Target, a bacterial carboxypeptidase-like regulatory domain-containing protein: MLCITALSMTLVQAQERTYSGVVKGSDGQPIIGASVEVVGTTVGTSTGLDGDYTIKANQGSKIKFSFLGTKSVTVTAGGSTTINVTLEDDAMGLDEVVVVAFGSTKKKDLTG

Starting design, an 87-residue helical minibinder: SLSLKERILREFPAAAAEAAGADSEKREEIFQRVLDALPPHLREKLRRIRDQLIEIAEIEDEAEKRRRLREAQKDYQELNREIYRLQ

In silico complex, binder last:
Amino acid sequence: MLCITALSMTLVQAQERTYSGVVKGSDGQPIIGASVEVVGTTVGTSTGLDGDYTIKANQGSKIKFSFLGTKSVTVTAGGSTTINVTLEDDAMGLDEVVVVAFGSTKKKDLTG
Amino acid sequence: SLSLKERILREFPAAAAEAAGADSEKREEIFQRVLDALPPHLREKLRRIRDQLIEIAEIEDEAEKRRRLREAQKDYQELNREIYRLQ
């Protein structure tokens, strides 16, 4: 009994799983080109034409969902392999994300 | 061995992560690398989107900033739609 349980827990921790789902905005529309990343790794992808994604991660890993001008959402990869996410707009965070991700503005460099 | 589409889709998240801790010179270098990964007809679209975002970041009125951001989001989604349709 206990040996089977211990072996099962080991296999789950070692086993890579394929997680999938849909990323939508607060308006209910799918988001094309949202970023899906396994935190702490180089594994990542972008959502497709229907807001859909597929990504491989070990159970227990953190998966970060982000999109231009939205608040990022981080989910722990659980037993369910379907993860659907809604991203909400974040106008207050835009300055940091935009400048960092896409480079500097020349105007601010001169006045700064 | 990766297709053009797959290479591009990996480059965008990777570039964003690298840019997060970079100075302005490094961020320009990263942006140029992202542009170089795109087919030429999509490069101008990405440059235009960056110009929009730089302007939007300076907008003080939150309602206008949100409106302009949605326009940029739509353009960025169209760019990604075109990437997904590459062979």

The site on the target comprised a strand-and-loop surface (Ile32, Gly33, Gly44 to Leu49), a hydrophobic loop bearing Phe67 and Leu68, and a stretch from Asp89 onward that included Leu94, Val99 and Phe102. The binder's fourth helix lay across it, with Gln73, Gln77 and Tyr84 hydrogen bonding to target backbone and Arg70 forming a salt bridge with target Asp89. Its third helix added hydrophobic contacts through Leu53 and Ile56. All structures and effects on binding here are computed estimates, plausible but unmeasured.

The first variant, P13V/I56V, was predicted to improve binding and became the running best. In the binder's first helix, Pro13 had only grazed the target, whereas Val13 rested against target Gly44, Thr45 and Ser46. Binder Val56 still met target Leu94. Replacing proline may have steadied the helix while adding packing, though neither change was tested alone.

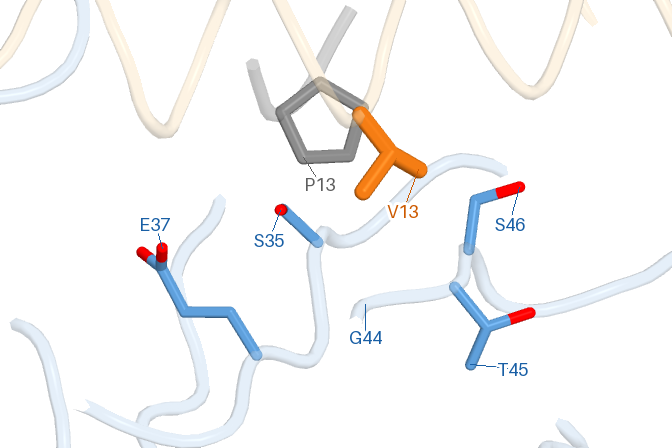
P13V near target Gly44, Thr45 and Ser46, with the old side chain gray, the new one orange and target residues blue. Only one of the repeated predictions is pictured each time, with dashes for its possible hydrogen bonds; a bond that most other predictions lack is treated as absent in the text.

A57R/Q73K, made on that background, was predicted to be severely damaging. Binder Gln73 had lain against target Phe67 and Leu68, hydrogen bonding to the Leu68 backbone and to Asp89. No reliable pose emerged. Lysine may have failed to reproduce the amide's bonds, or arginine may have been too large to replace binder Ala57 near target Asp95 and Val99.

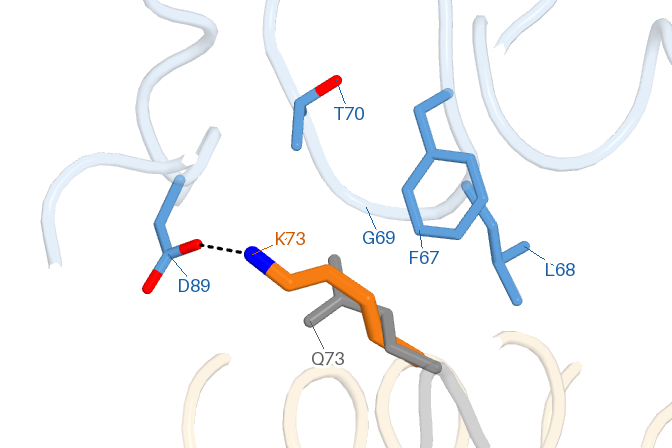
Q73K beside target Phe67, Leu68 and Asp89.

E11Q/Q77E/N80L/Y84E was predicted to destabilize the complex greatly. The binder could not be placed with confidence. Its Gln77 had bonded to the backbone of target Ile32, its Asn80 had touched target Gly33, and its Tyr84 had covered target Gly48 and Leu49. Glutamate at 77 would put charge beside hydrophobic residues and remove a hydrogen bond donor, one possible cause among several.

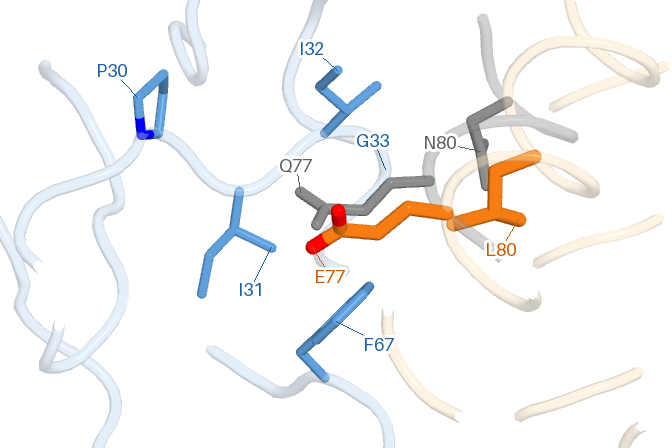
Q77E and N80L near target Ile32, Gly33 and Phe67.

For V13F/Q73R, the prediction was impaired binding. Binder Arg73 formed a salt bridge with target Asp89, but its backbone partner became Gly69 instead of Leu68. Binder Phe13 reached target Val43 and left Ser46. The pose shifted, and binder Tyr76 lost target Phe102. Although new contacts appeared elsewhere, the larger side chains may have forced a poorer fit.

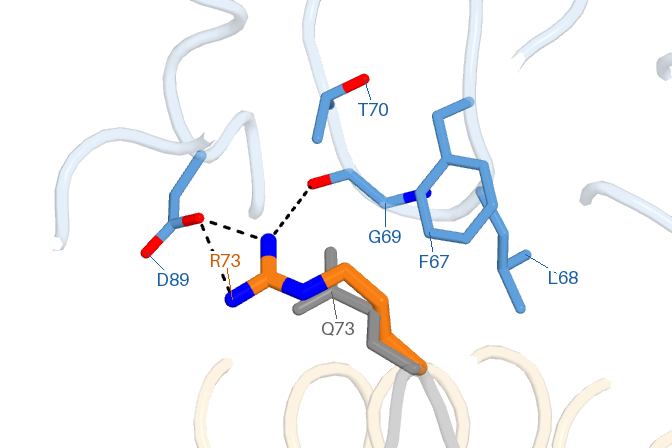
Q73R with target Phe67, Leu68, Gly69 and Asp89.

E62Y/A72G was predicted to be highly deleterious. Neither original residue had a steady target contact, and the variant had no dependable pose, so contacts offered no explanation. Glycine's flexibility may have weakened the binder's fourth helix.

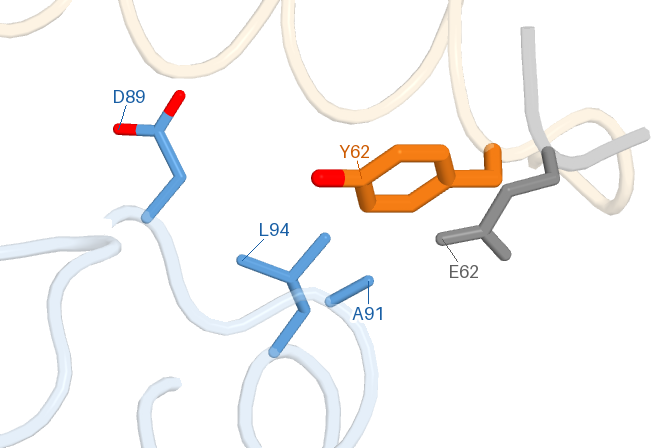
E62Y near target Asp89, Ala91 and Leu94.

N80I/Y84E was predicted to be neutral, and the running best stood. Binder Ile80 kept target Gly33 and added Ile32, while binder Glu84 kept target Leu49 but lost Gly48. A packing gain may have offset a loss, or both changes may have mattered little.

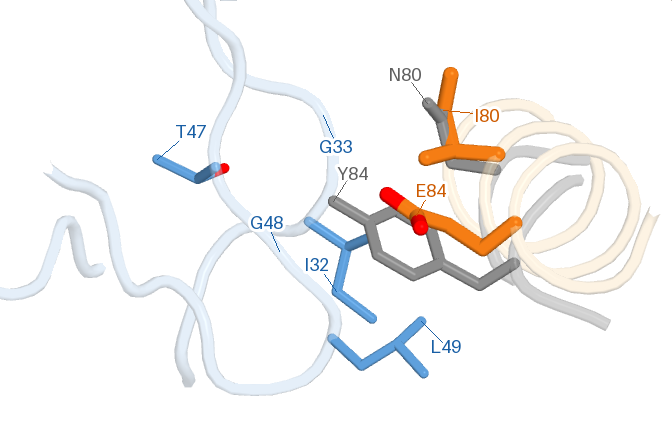
N80I and Y84E by target Ile32, Gly33, Gly48 and Leu49.

With E58F/Y84K, binding was predicted to be sharply impaired. Binder Lys84 retained the tyrosine's contacts and added target Ile32 and a bond to the Thr47 backbone, while binder Phe58 found no steady partner. Elsewhere, binder Val13, Leu53 and Gln73 lost target Ser46, Val99 and Asp89, respectively. Those losses may have outweighed the local gain.

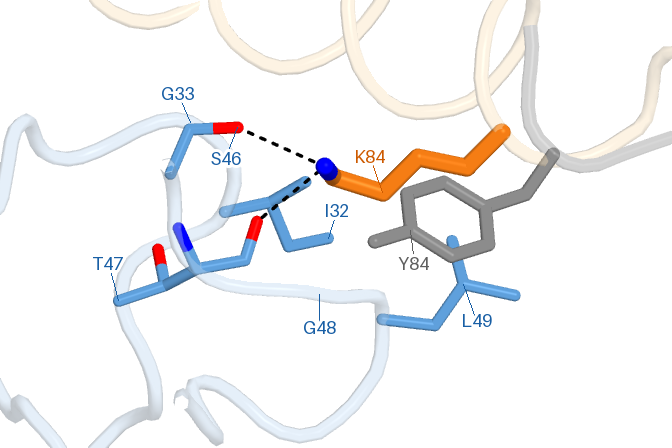
Y84K among target Ile32, Thr47, Gly48 and Leu49.

A16E/A57L/E62P/A72P was predicted to be very damaging. The replaced binder residues had touched the target lightly at most, yet no credible complex resulted. Proline lacks the backbone NH that a helix needs, so Pro72, well inside the binder's fourth helix, was a likely contributor.

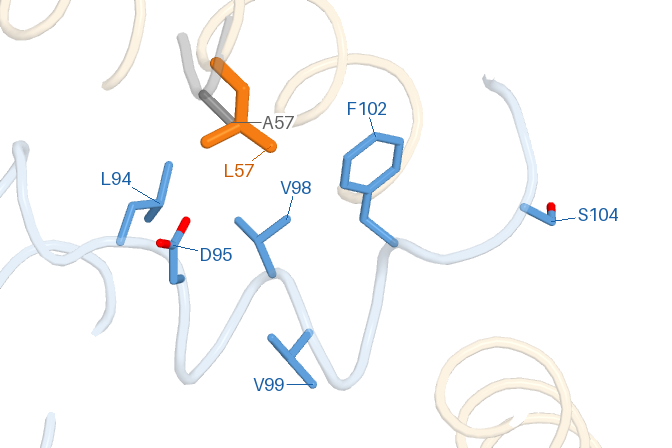
A57L near target Leu94, Asp95 and Val99.

Q77L/R81M was predicted to destabilize the complex markedly. Binder Leu77 still lay against target Ile32 and Phe67 but could not make glutamine's bond to the Ile32 backbone. Binder Met81 touched target Ile32, where arginine had touched Leu49. Binder Asn80 picked up a bond to that same backbone, but packing on target Leu68 and Val99 thinned. This suggested that hydrophobic contact alone could not replace Gln77, although R81M may have shared the blame.

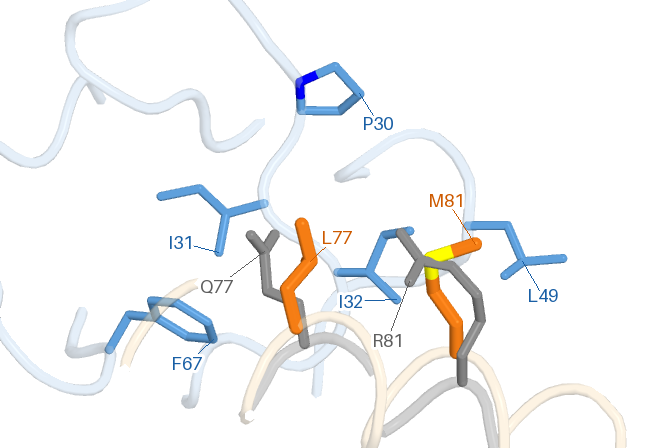
Q77L and R81M beside target Ile32, Leu49 and Phe67.

A strongly deleterious effect was predicted for L53K/K65G/R70P/Q77L.

Binder Leu53 had nestled against target Leu68 and Val99, an unlikely home for a charge, and binder Lys65 had leaned on target Leu94. The variant, whose pose was uncertain, also gave up the side chains that bonded to target Asp89 and Ile32 from positions 70 and 77, and put glycine and proline into a helix.

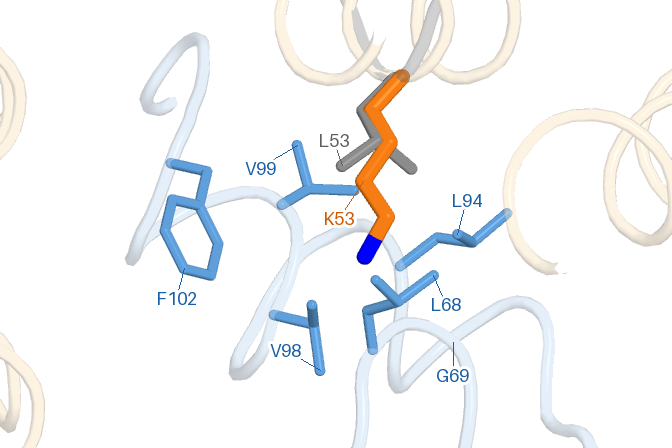
L53K, overlaid on the earlier design's pose, near target Leu68 and Val99.

A16L/A57L/K65E/R70Y was predicted to impair binding severely. No trustworthy pose was found. Tyrosine could not replace the salt bridge from binder Arg70 to target Asp89, and binder Glu65 would bring negative charge toward target Asp95. Crowding by the new leucines was also possible.

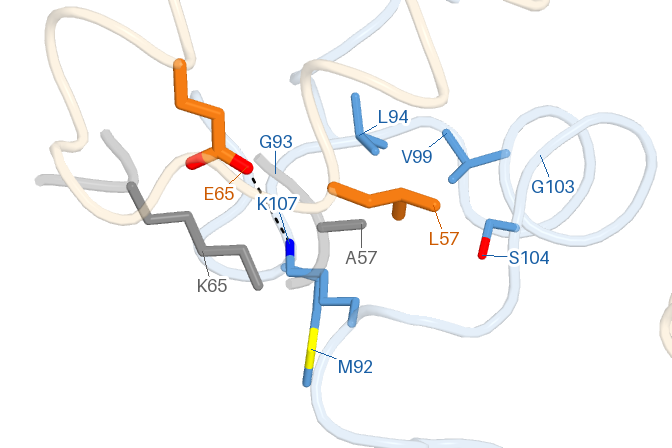
A57L and K65E near target Met92, Leu94 and Val99.

E58K/K74E was predicted to be advantageous, and both changes joined the running best. Binder Glu58 had brushed target Lys107, but neither new residue held a steady contact. Next door, binder Ala57 gained packing against target Leu94. The benefit was presumably indirect, and the contacts did not establish its cause.

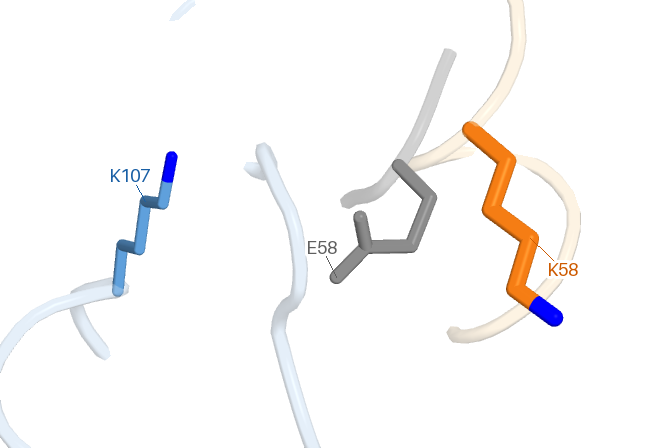
E58K with target Lys107.

Q77Y/N80D was predicted to be heavily damaging. The binder's placement was unresolved. Tyrosine removed the amide that had bonded to the backbone of target Ile32, while aspartate put a charge where binder Asn80 had met target Gly33. Either could have been responsible.

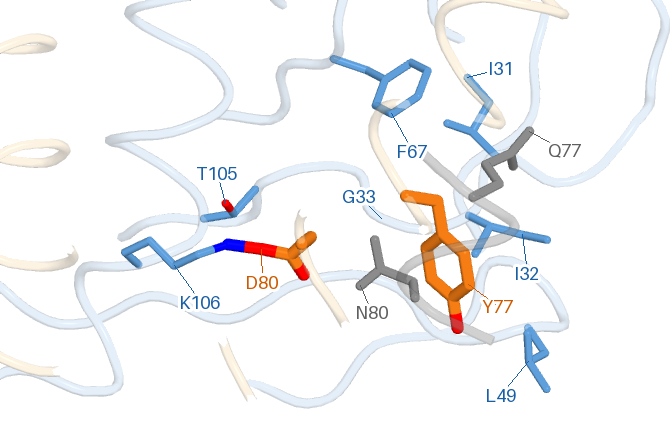
Q77Y and N80D near target Ile32, Gly33 and Phe67.

For A22K/Q77Y, the predicted effect was again strongly deleterious, with no convincing pose. Binder Ala22 sat in a loop without steady target contact, so suspicion fell on Tyr77, whose ring may not have fitted glutamine's place against target Ile32 and Phe67.

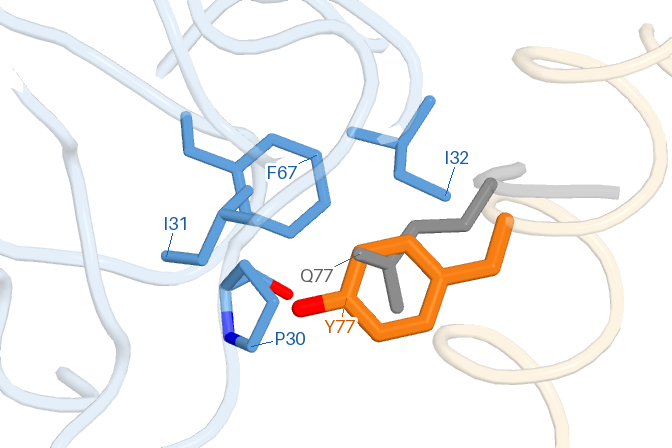
Q77Y, overlaid on the earlier design's pose, beside target Ile32 and Phe67.

S24G/N80D was predicted to destabilize the complex greatly, and its pose too was unreliable. Binder Ser24 had no lasting target contact, which made Asp80 the likelier cause: a carboxylate against target Gly33 would shed water without an evident positive partner. Glycine might also have loosened the binder's second helix.

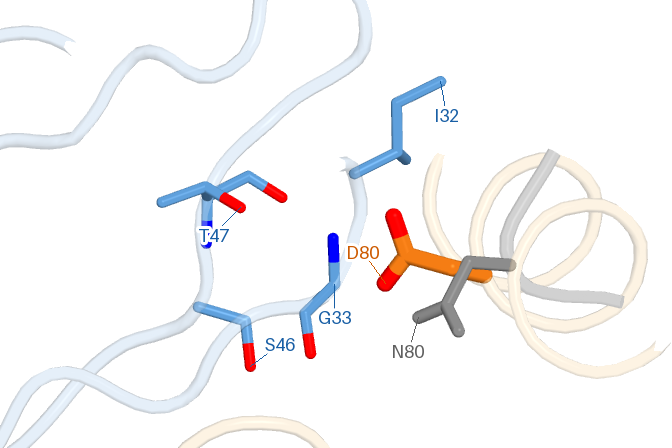
N80D near target Ile32, Gly33, Ser46 and Thr47.

K26R/D75A/E78D/N80F was predicted to be highly beneficial and became the running best. Of the new binder residues, only Phe80 touched the target steadily, lying on Gly33, and nearby binder Tyr84 gained a bond to the backbone of target Thr47. Glycine leaves backbone exposed, which a flat ring may cover better than asparagine. Ala75 may also have favored the binder's helix, and no variant separated these contributions.

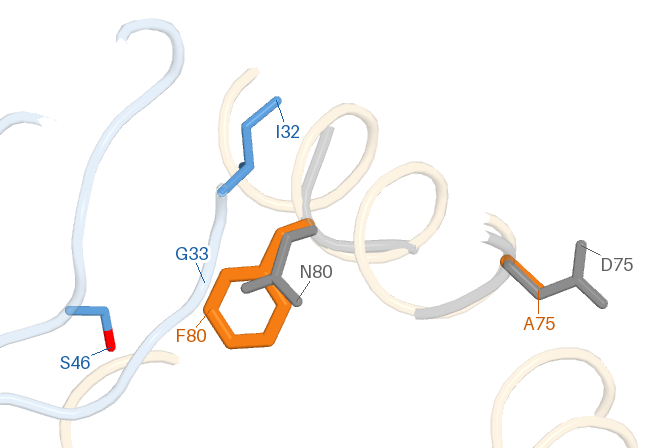
N80F and D75A with target Ile32, Gly33 and Ser46.

The overall best design carried P13V/K26R/I56V/E58K/K74E/D75A/E78D/N80F, which together were predicted to improve binding greatly over the start, with a confidently modelled interface.

Final sequence: SLSLKERILREFVAAAAEAAGADSERREEIFQRVLDALPPHLREKLRRIRDQLIEVAKIEDEAEKRRRLREAQEAYQDLFREIYRLQ

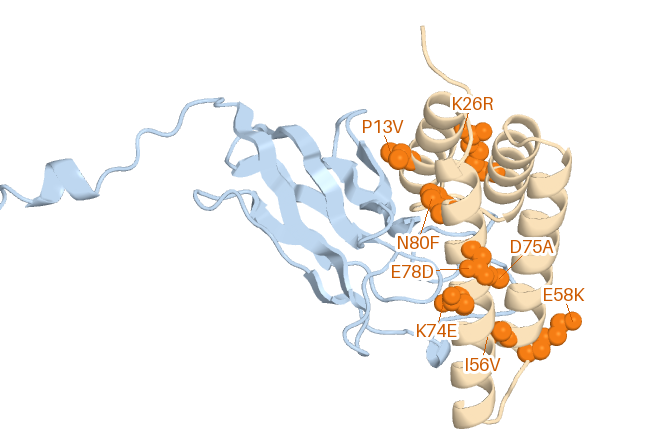
The final complex, with the target pale blue, the binder pale orange and side chains that differ from the start as orange spheres.

The predictions favored an intact fourth helix that combined backbone hydrogen bonds with hydrophobic cover. Glutamine was preferred at binder positions 73 and 77, where it bonded to the backbone of target Leu68 and Ile32, respectively, and joined binder Tyr76 around target Phe67. The best design also had an aromatic ring at 80 over target Gly33, and arginine at 70 paired with target Asp27 and Asp89. Binder Tyr84 covered target Gly48 and Leu49, though glutamate was tolerated there alongside Ile80.

Beyond that helix, the favored contacts were largely nonpolar: binder Val13 on target Gly44 and Thr45, binder Leu53 on target Leu68, binder Val56 and Ala57 on target Leu94, and the first helix around target Phe102. Since changes always came in groups, single-position lessons remained inferences. With that caveat, the predictions argued against replacing Gln73, Gln77 or Arg70, enlarging Ala57, placing lysine at 53 or aspartate at 80, and putting glycine or proline in the binder's fourth helix.